# Mutating an antibody against an FeS cluster biogenesis protein

The target is an FeS cluster biogenesis domain-containing protein from an Archaeoglobales archaeon, or possibly one domain of it.

Target sequence: MLISEKAVEYLRENSIKEIRLSLFFDCSIKIKIELRKETSGQGIDFGGINVIADEDTLLFLEGLVIDVDLSNGGLIFRPE

Starting antibody Fv: VH: QVQLQQSGAELVKPGASVKISCKASGVTSTYLIINWVKQRPGKGLEWIGQIITLLDETNYNGKFKGKATLTADKSSSTAYMQLSSLSSEDSAVYFCARAMYLNNKLTILYWGQGTSVTVSS VL: DIQMTQTTSSLSASLGDRVTISCRASQDISEELNWYQQKPDGTVKLLIYYTDNLLSGVPSRFSGSGSGTDYSLTISNLEQEDIATYFCQQDNSPPWTFGGGTKLEIK

This is the structural model for those sequences.
Amino acid sequence: MLISEKAVEYLRENSIKEIRLSLFFDCSIKIKIELRKETSGQGIDFGGINVIADEDTLLFLEGLVIDVDLSNGGLIFRPE
Amino acid sequence: QVQLQQSGAELVKPGASVKISCKASGVTSTYLIINWVKQRPGKGLEWIGQIITLLDETNYNGKFKGKATLTADKSSSTAYMQLSSLSSEDSAVYFCARAMYLNNKLTILYWGQGTSVTVSS
Amino acid sequence: DIQMTQTTSSLSASLGDRVTISCRASQDISEELNWYQQKPDGTVKLLIYYTDNLLSGVPSRFSGSGSGTDYSLTISNLEQEDIATYFCQQDNSPPWTFGGGTKLEIK
């Protein structure tokens, strides 16, 4: 799992220091993204953004990039 | 890069069962999200179901419950579909296809080459 | 189940043409609509996901549009390699369902 430079810049411009990623089921499997303005634990650093996710979530995201879609106004996932 | 290799064509008798394999290569993870799709001439494409190996989860199109059984072997990156109680309506090409999480949902992305199943009387 | 309808089952066009393939859902699918190409040899590829996101490596002459129940795939400057059958597919609500396909031929 990677985070694009655009996504890091987007997060920093919004004063986000931490993202939390988790899996949940709601008619299908989905990824929950929680944005935090302060860090609350140890995670993986991506350009000054602390990423918290369990091993299963990271495996699920293998081969994907977190990016920004300005037309949708938010974070998206795309293939690398 | 990512490739799905399906097992070869099957010629089978009515009432028998068949098991189709789908091996993923060019991936860095042993976890797979594999969908199965049926194509009969003139009938278009029908989604059979999916298996998410990470969660040991299967989801079936109700039309195929009791007909199809989806399994996987995480260690070999291989998914399987077993079709039971075969009849002429089961003669089709069957695809496996890998889904990935794109734009906040699972999307069917990479397709195998297809496996032809012919049920002959 | 959500039914997907491609009213045109076969379409003939000339090289260089602009071609539009339509797809209609039986209910609002909130732009959760994908387009697949099946070549004559049977190989299937994703072209467009979530209505208008072009997959990397797909020629830019392909585009998608639509909302609610009405969607379309457009091919500008049609090329010989575009001979294929095109399927729309909704992934808004299980079971996932496909349109009947539109076969594109060069006349």

Numbering is sequential along each chain, and binder residues are marked VH or VL. The target's site includes strand residues Leu23, Ile29, Ile31, Leu64 and Ile76 through Pro79, along with helical Asp56, Leu59 and Phe60.

All structures and effects on binding are computational predictions, not measurements. Each trial is compared with the parent, the best design so far.

## Trial 1: VH Tyr101→Leu, Leu109→Lys

Problem: How would these mutations change engagement with the target?

Solution: They greatly weaken predicted engagement. In the parent, VH Tyr101 in CDR-H3 lies against target Lys30, Ile31, Phe60 and Phe77 and hydrogen-bonds to the Ile31 backbone. VH Leu109 grazes target Pro79. The variant cannot be placed reliably, perhaps because the ring is lost, though the new charge could contribute.

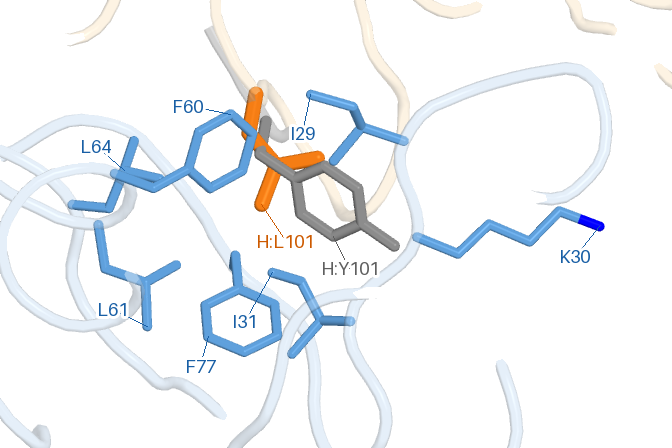
VH Tyr101→Leu, with the old side chain gray, the new one orange and target residues, including Ile31 and Phe60, blue. Dashes in these pictures mark polar contacts in a single prediction; the text counts only contacts that most of the models share.

## Trial 2: VH Asn59→Ser, Tyr101→Asp, Leu102→Gln

Problem: Is it true that these mutations would leave binding unaffected?

Solution: No, predicted binding drops sharply, leaving the pose uncertain. VH Asn59 has no steady contact to lose, but VH Leu102 rests on target Arg78 and Pro79. Burying aspartate in the greasy site of VH Tyr101 is probably costly, although that mutation is not isolated.

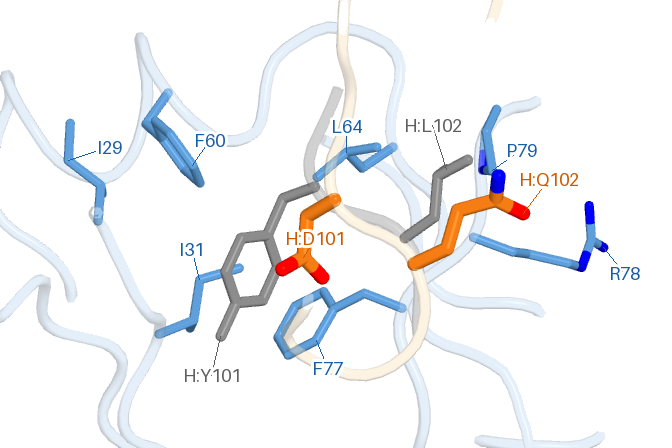
VH Tyr101→Asp and Leu102→Gln with target Phe60, Arg78 and Pro79.

## Trial 3: VH Asn59→Gln, Tyr101→Phe, Leu106→Ser

Problem: True or false: this variant binds less tightly than the parent.

Solution: False; predicted binding is roughly equal, and the parent stays. VH Phe101 loses the hydrogen bond and target Phe77 but reaches target Ile29 and Leu64, suggesting that the hydroxyl is dispensable. Other contacts may compensate: VH Gln59 bonds to the target's Cys27 backbone, and VH Asn104 meets target Phe77. VH Ser106, like the leucine, only brushes target Ile29.

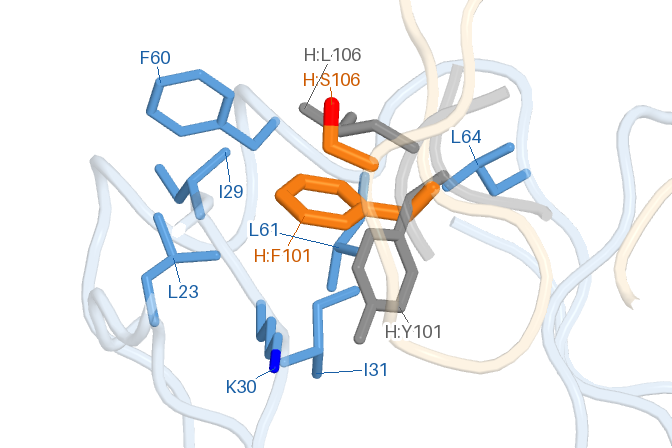
VH Tyr101→Phe and Leu106→Ser with target Ile29, Ile31 and Phe60.

## Trial 4: VH Met100→Val, Tyr101→Trp; VL Tyr49→Leu

Problem: Would these mutations improve, impair or maintain binding?

Solution: They are predicted to impair it severely, with no dependable pose. Valine may fall short of target Leu64, which VH Met100 reaches, and tryptophan may crowd the tyrosine's site. VL Tyr49 only skims target Arg78, but the effects cannot be separated.

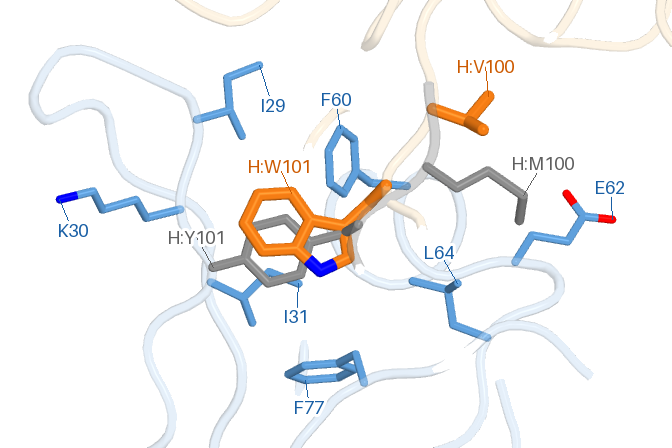
VH Tyr101→Trp and Met100→Val with target Phe60, Leu64 and Phe77.

## Trial 5: VH Glu57→Leu, Asn104→Phe

Problem: What happens to binding in this variant?

Solution: It is expected to fall steeply. VH Glu57 just reaches target Phe25, and VH Asn104 lightly touches target Leu75, Ile76 and Phe77. These faint contacts do not explain the loss, and the variant's placement is unresolved.

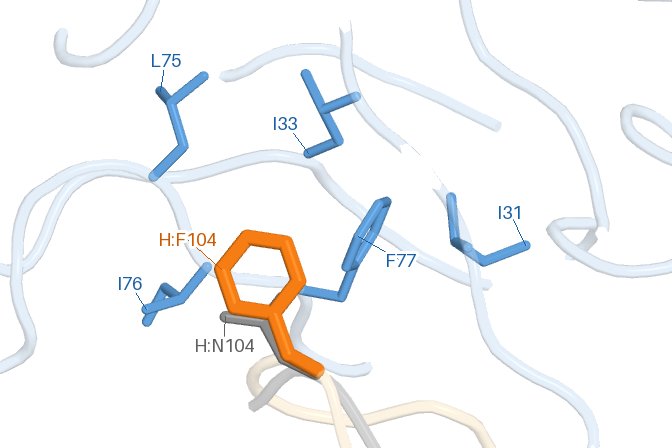
VH Asn104→Phe with target Ile31, Ile33 and Phe77.

## Trial 6: VH Thr28→Ser, Tyr101→Phe, Asn104→Pro

Problem: Say the binder carries these mutations. Gain, loss or no real change?

Solution: A predicted loss, without a trustworthy pose. Phenylalanine is tolerated in trial 3, so suspicion falls on the others. Serine may disturb the hydrogen bond from VH Thr28 to target Glu62, while proline restricts the loop and removes a backbone hydrogen-bond donor.

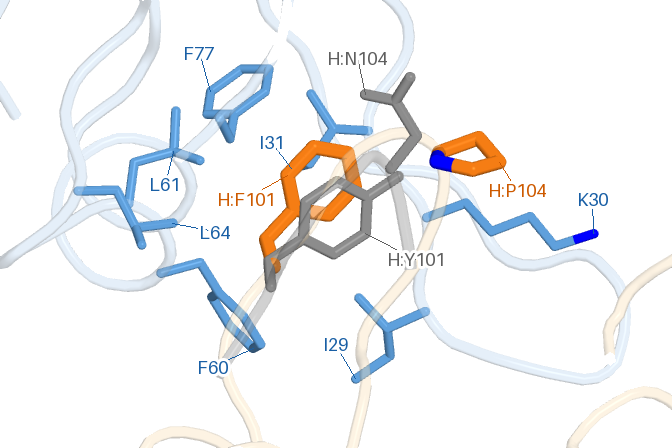
VH Tyr101→Phe and Asn104→Pro with target Ile31, Phe60 and Phe77.

## Trial 7: VH Leu109→Ile

Problem: How would VH Leu109→Ile change engagement?

Solution: Predicted engagement is about the same, so the parent stays. A marginal contact with target Pro79 disappears, and VH Tyr31 gains a hydrogen bond to the target's Phe60 backbone. This peripheral position seems to tolerate a similar side chain.

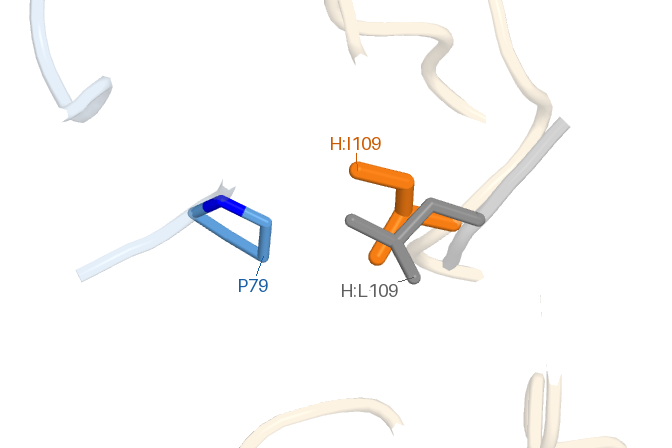
VH Leu109→Ile with target Pro79.

## Trial 8: VH Leu54→Lys, Met100→Val, Asn104→Pro

Problem: Is it true that binding would be unaffected?

Solution: No, computed binding falls greatly, and no clear pose emerges. Lysine puts a charge where VH Leu54 presses on target Phe60, probably a poor match. The valine and proline each appear in earlier losses and may share the blame.

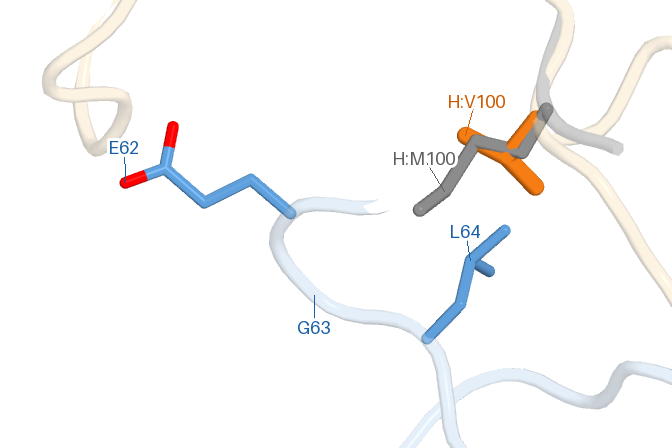
VH Met100→Val, overlaid on the parent's pose, with target Glu62, Gly63 and Leu64.

## Trial 9: VH Tyr31→Ile, Ile33→Trp, Asn103→Phe

Problem: True or false: this variant binds less tightly than the parent.

Solution: True, it is predicted to bind far less tightly. In the parent, VH Tyr31 and Ile33 cover target Leu59 and Phe60, and VH Asn103 shares a backbone hydrogen bond with target Phe77. Such different shapes plausibly spoil this fit, but the new arrangement is uncertain.

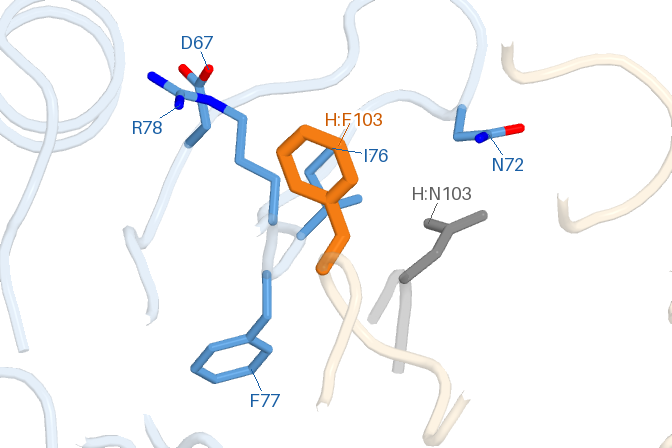
VH Asn103→Phe, overlaid on the parent's pose, with target Ile76, Phe77 and Arg78.

## Trial 10: VH Tyr31→Ile, Tyr101→Ser, Leu106→Ile

Problem: Would these mutations improve, impair or maintain binding?

Solution: They are expected to impair it greatly. The variant has no reliable placement. Removing the rings that meet target Leu59 and Phe60 probably matters more than reshaping the lightly engaged VH Leu106.

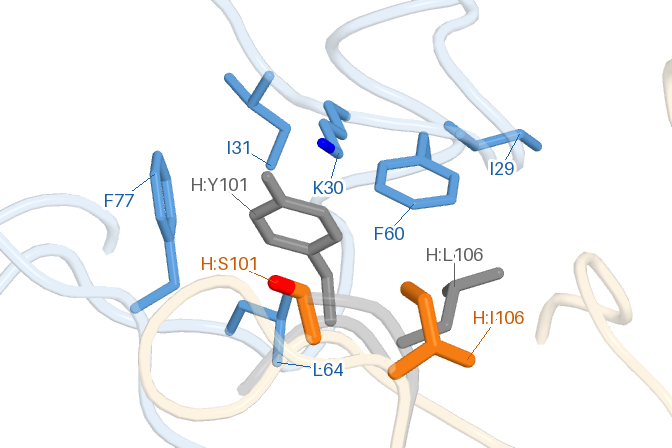
VH Tyr101→Ser and Leu106→Ile with target Ile29, Ile31 and Phe60.

## Trial 11: VH Leu102→Ile, Leu106→Lys

Problem: What happens to binding with this pair?

Solution: Predicted binding goes far down, and the pose is in doubt. Isoleucine branches nearer the backbone and may fit poorly against target Arg78 and Pro79. Lysine may bring charge beside nonpolar target Ile29 and Phe60. Either could be responsible.

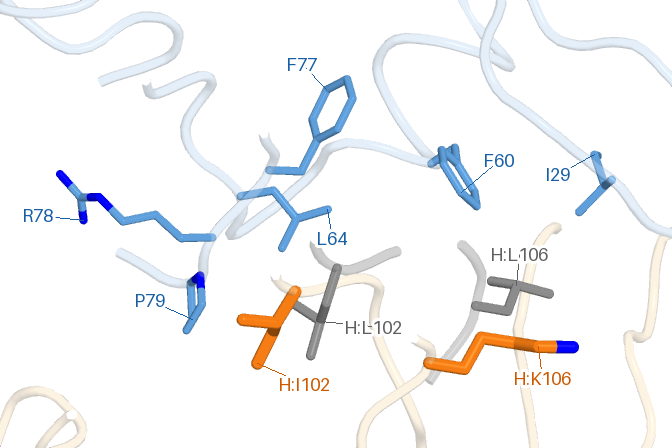
VH Leu102→Ile and Leu106→Lys with target Ile29, Phe60 and Pro79.

## Trial 12: VH Leu55→Phe

Problem: Say the binder carries VH Leu55→Phe. Gain, loss or no real change?

Solution: A predicted gain, and this variant becomes the parent. This CDR-H2 residue keeps its contact with target Ile29 and adds target Leu23. The larger ring probably covers more of the hydrophobic strand surface.

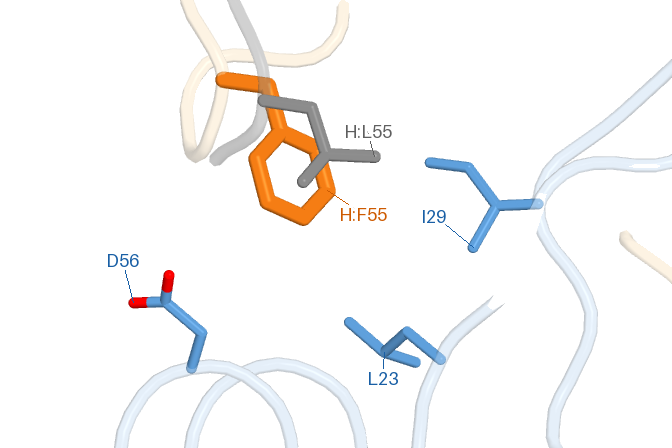
VH Leu55→Phe with target Leu23, Ile29 and Asp56.

## Trial 13: VH Thr28→Asp, Met100→Val, Leu106→Ile

Problem: How would these mutations change engagement?

Solution: They greatly weaken modelled engagement, leaving no credible pose. In this parent, VH Thr28 bonds to the target's Gly63 backbone, and VH Met100 contacts target Leu64 and Pro79. Aspartate may be repelled by target Glu62, and valine may again be too short.

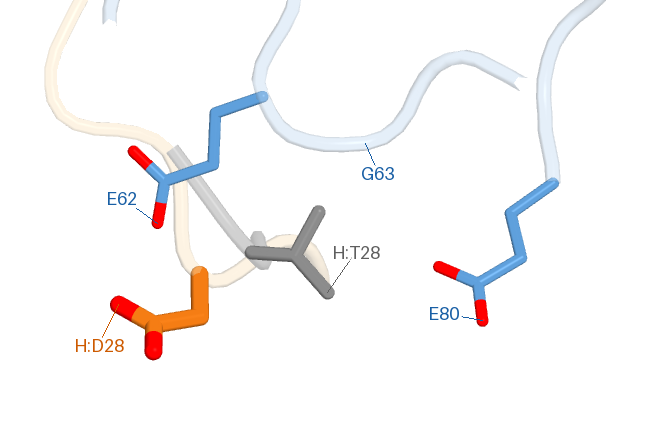
VH Thr28→Asp with target Glu62, Gly63 and Glu80.

## Trial 14: VH Tyr101→Phe, Asn104→Val

Problem: Is it true that this pair would leave binding unaffected?

Solution: No, predicted binding rises, and both mutations carry forward. VH Asn104 only grazes target Lys30, whereas valine sits against target Ile31, Ile33 and Phe77 and pairs its backbone with Ile31. VH Phe101 gives up the tyrosine's hydrogen bond and target Phe77 but adds target Leu23, Ile29 and Leu61.

The backbone bond with target Phe77 shifts from VH Asn103 to VH Leu102. VH Ile52 and Phe55 gain target Phe60, while VH Ser29 loses packing against target Glu62. Valine's preference for strand geometry may explain the gain, though neither mutation is tested alone.

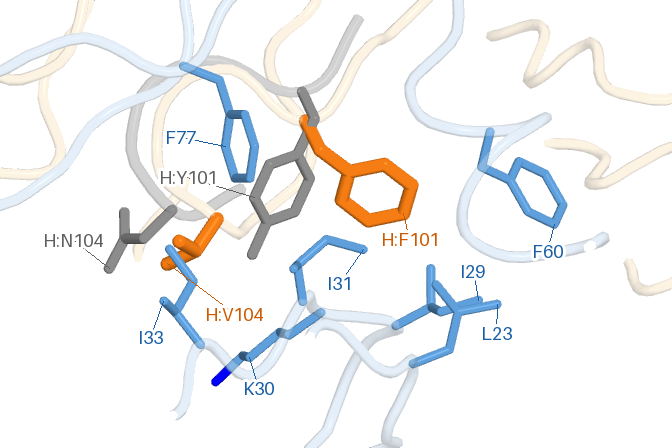
VH Tyr101→Phe and Asn104→Val with target Ile31, Ile33 and Phe60.

## Trial 15: VH Asn103→Thr; VL Asn53→Ile, Leu55→Asn

Problem: True or false: this variant binds less tightly than the parent.

Solution: False; it is predicted to bind far more tightly, and all three mutations are kept. VL Ile53 in CDR-L2 settles against target Asp69 and Ile76, which asparagine hardly reaches. VL Asn55 loosens the leucine's contact with target Pro79, while VL Ser56 now touches that proline and bonds to its backbone. VH residue 103 stays marginal.

Some packing is lost: VH Leu102 with target Arg78, VH Val104 with target Phe77, and VL Tyr49 with target Ile76. The new VL contacts plausibly outweigh this, but credit belongs to the set.

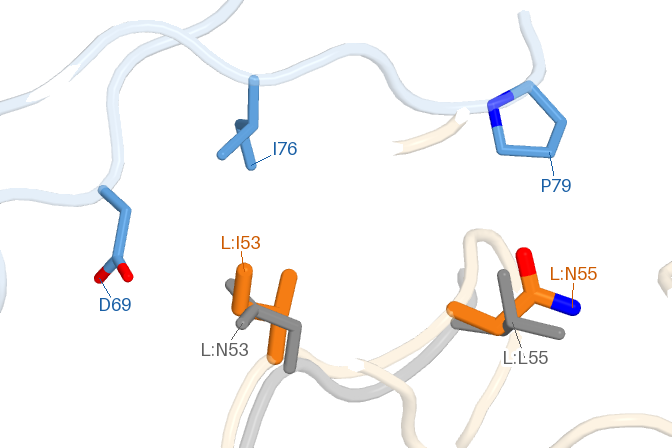
VL Asn53→Ile and Leu55→Asn with target Asp69, Ile76 and Pro79.

## The resulting design

The overall best comes from trial 15 and is predicted to bind far better than the start. It carries VH Leu55→Phe, Tyr101→Phe, Asn103→Thr and Asn104→Val, plus VL Asn53→Ile and Leu55→Asn.

Final sequence: VH: QVQLQQSGAELVKPGASVKISCKASGVTSTYLIINWVKQRPGKGLEWIGQIITLFDETNYNGKFKGKATLTADKSSSTAYMQLSSLSSEDSAVYFCARAMFLTVKLTILYWGQGTSVTVSS VL: DIQMTQTTSSLSASLGDRVTISCRASQDISEELNWYQQKPDGTVKLLIYYTDILNSGVPSRFSGSGSGTDYSLTISNLEQEDIATYFCQQDNSPPWTFGGGTKLEIK

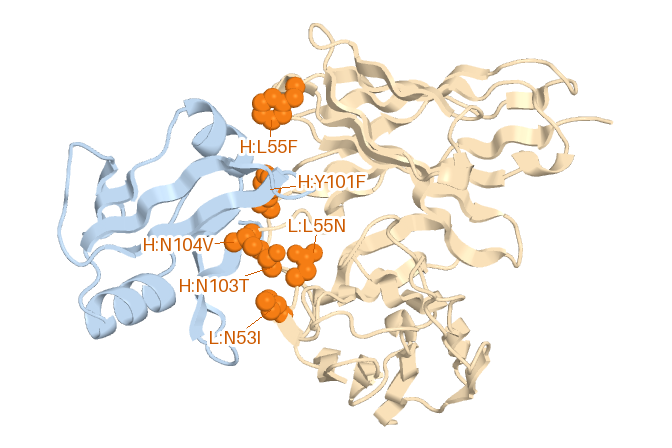
The final complex, with the target pale blue, the binder pale orange and mutated side chains as orange spheres.

## What does this target want?

The predictions favor a hydrophobic CDR-H3 centred on VH 101, where phenylalanine or tyrosine fits against target Ile31 and Phe60. Beside it, they favor VH Met100 on target Leu64, with VH Leu102 and Val104 pairing their backbones with target Phe77 and Ile31.

Around this core, they favor aromatic VH Phe55 on target Ile29, and VH Tyr31, Ile33 and Leu54 over target Phe60. In VL, they favor nonpolar Ile53 against target Ile76 and small, polar Ser56 at target Pro79.

They disfavor variants with leucine, aspartate, serine or tryptophan at VH 101, valine at VH 100, proline or phenylalanine at VH 104, or lysine at VH 54 or 106. These warnings all come from combined mutations, so each remains an inference.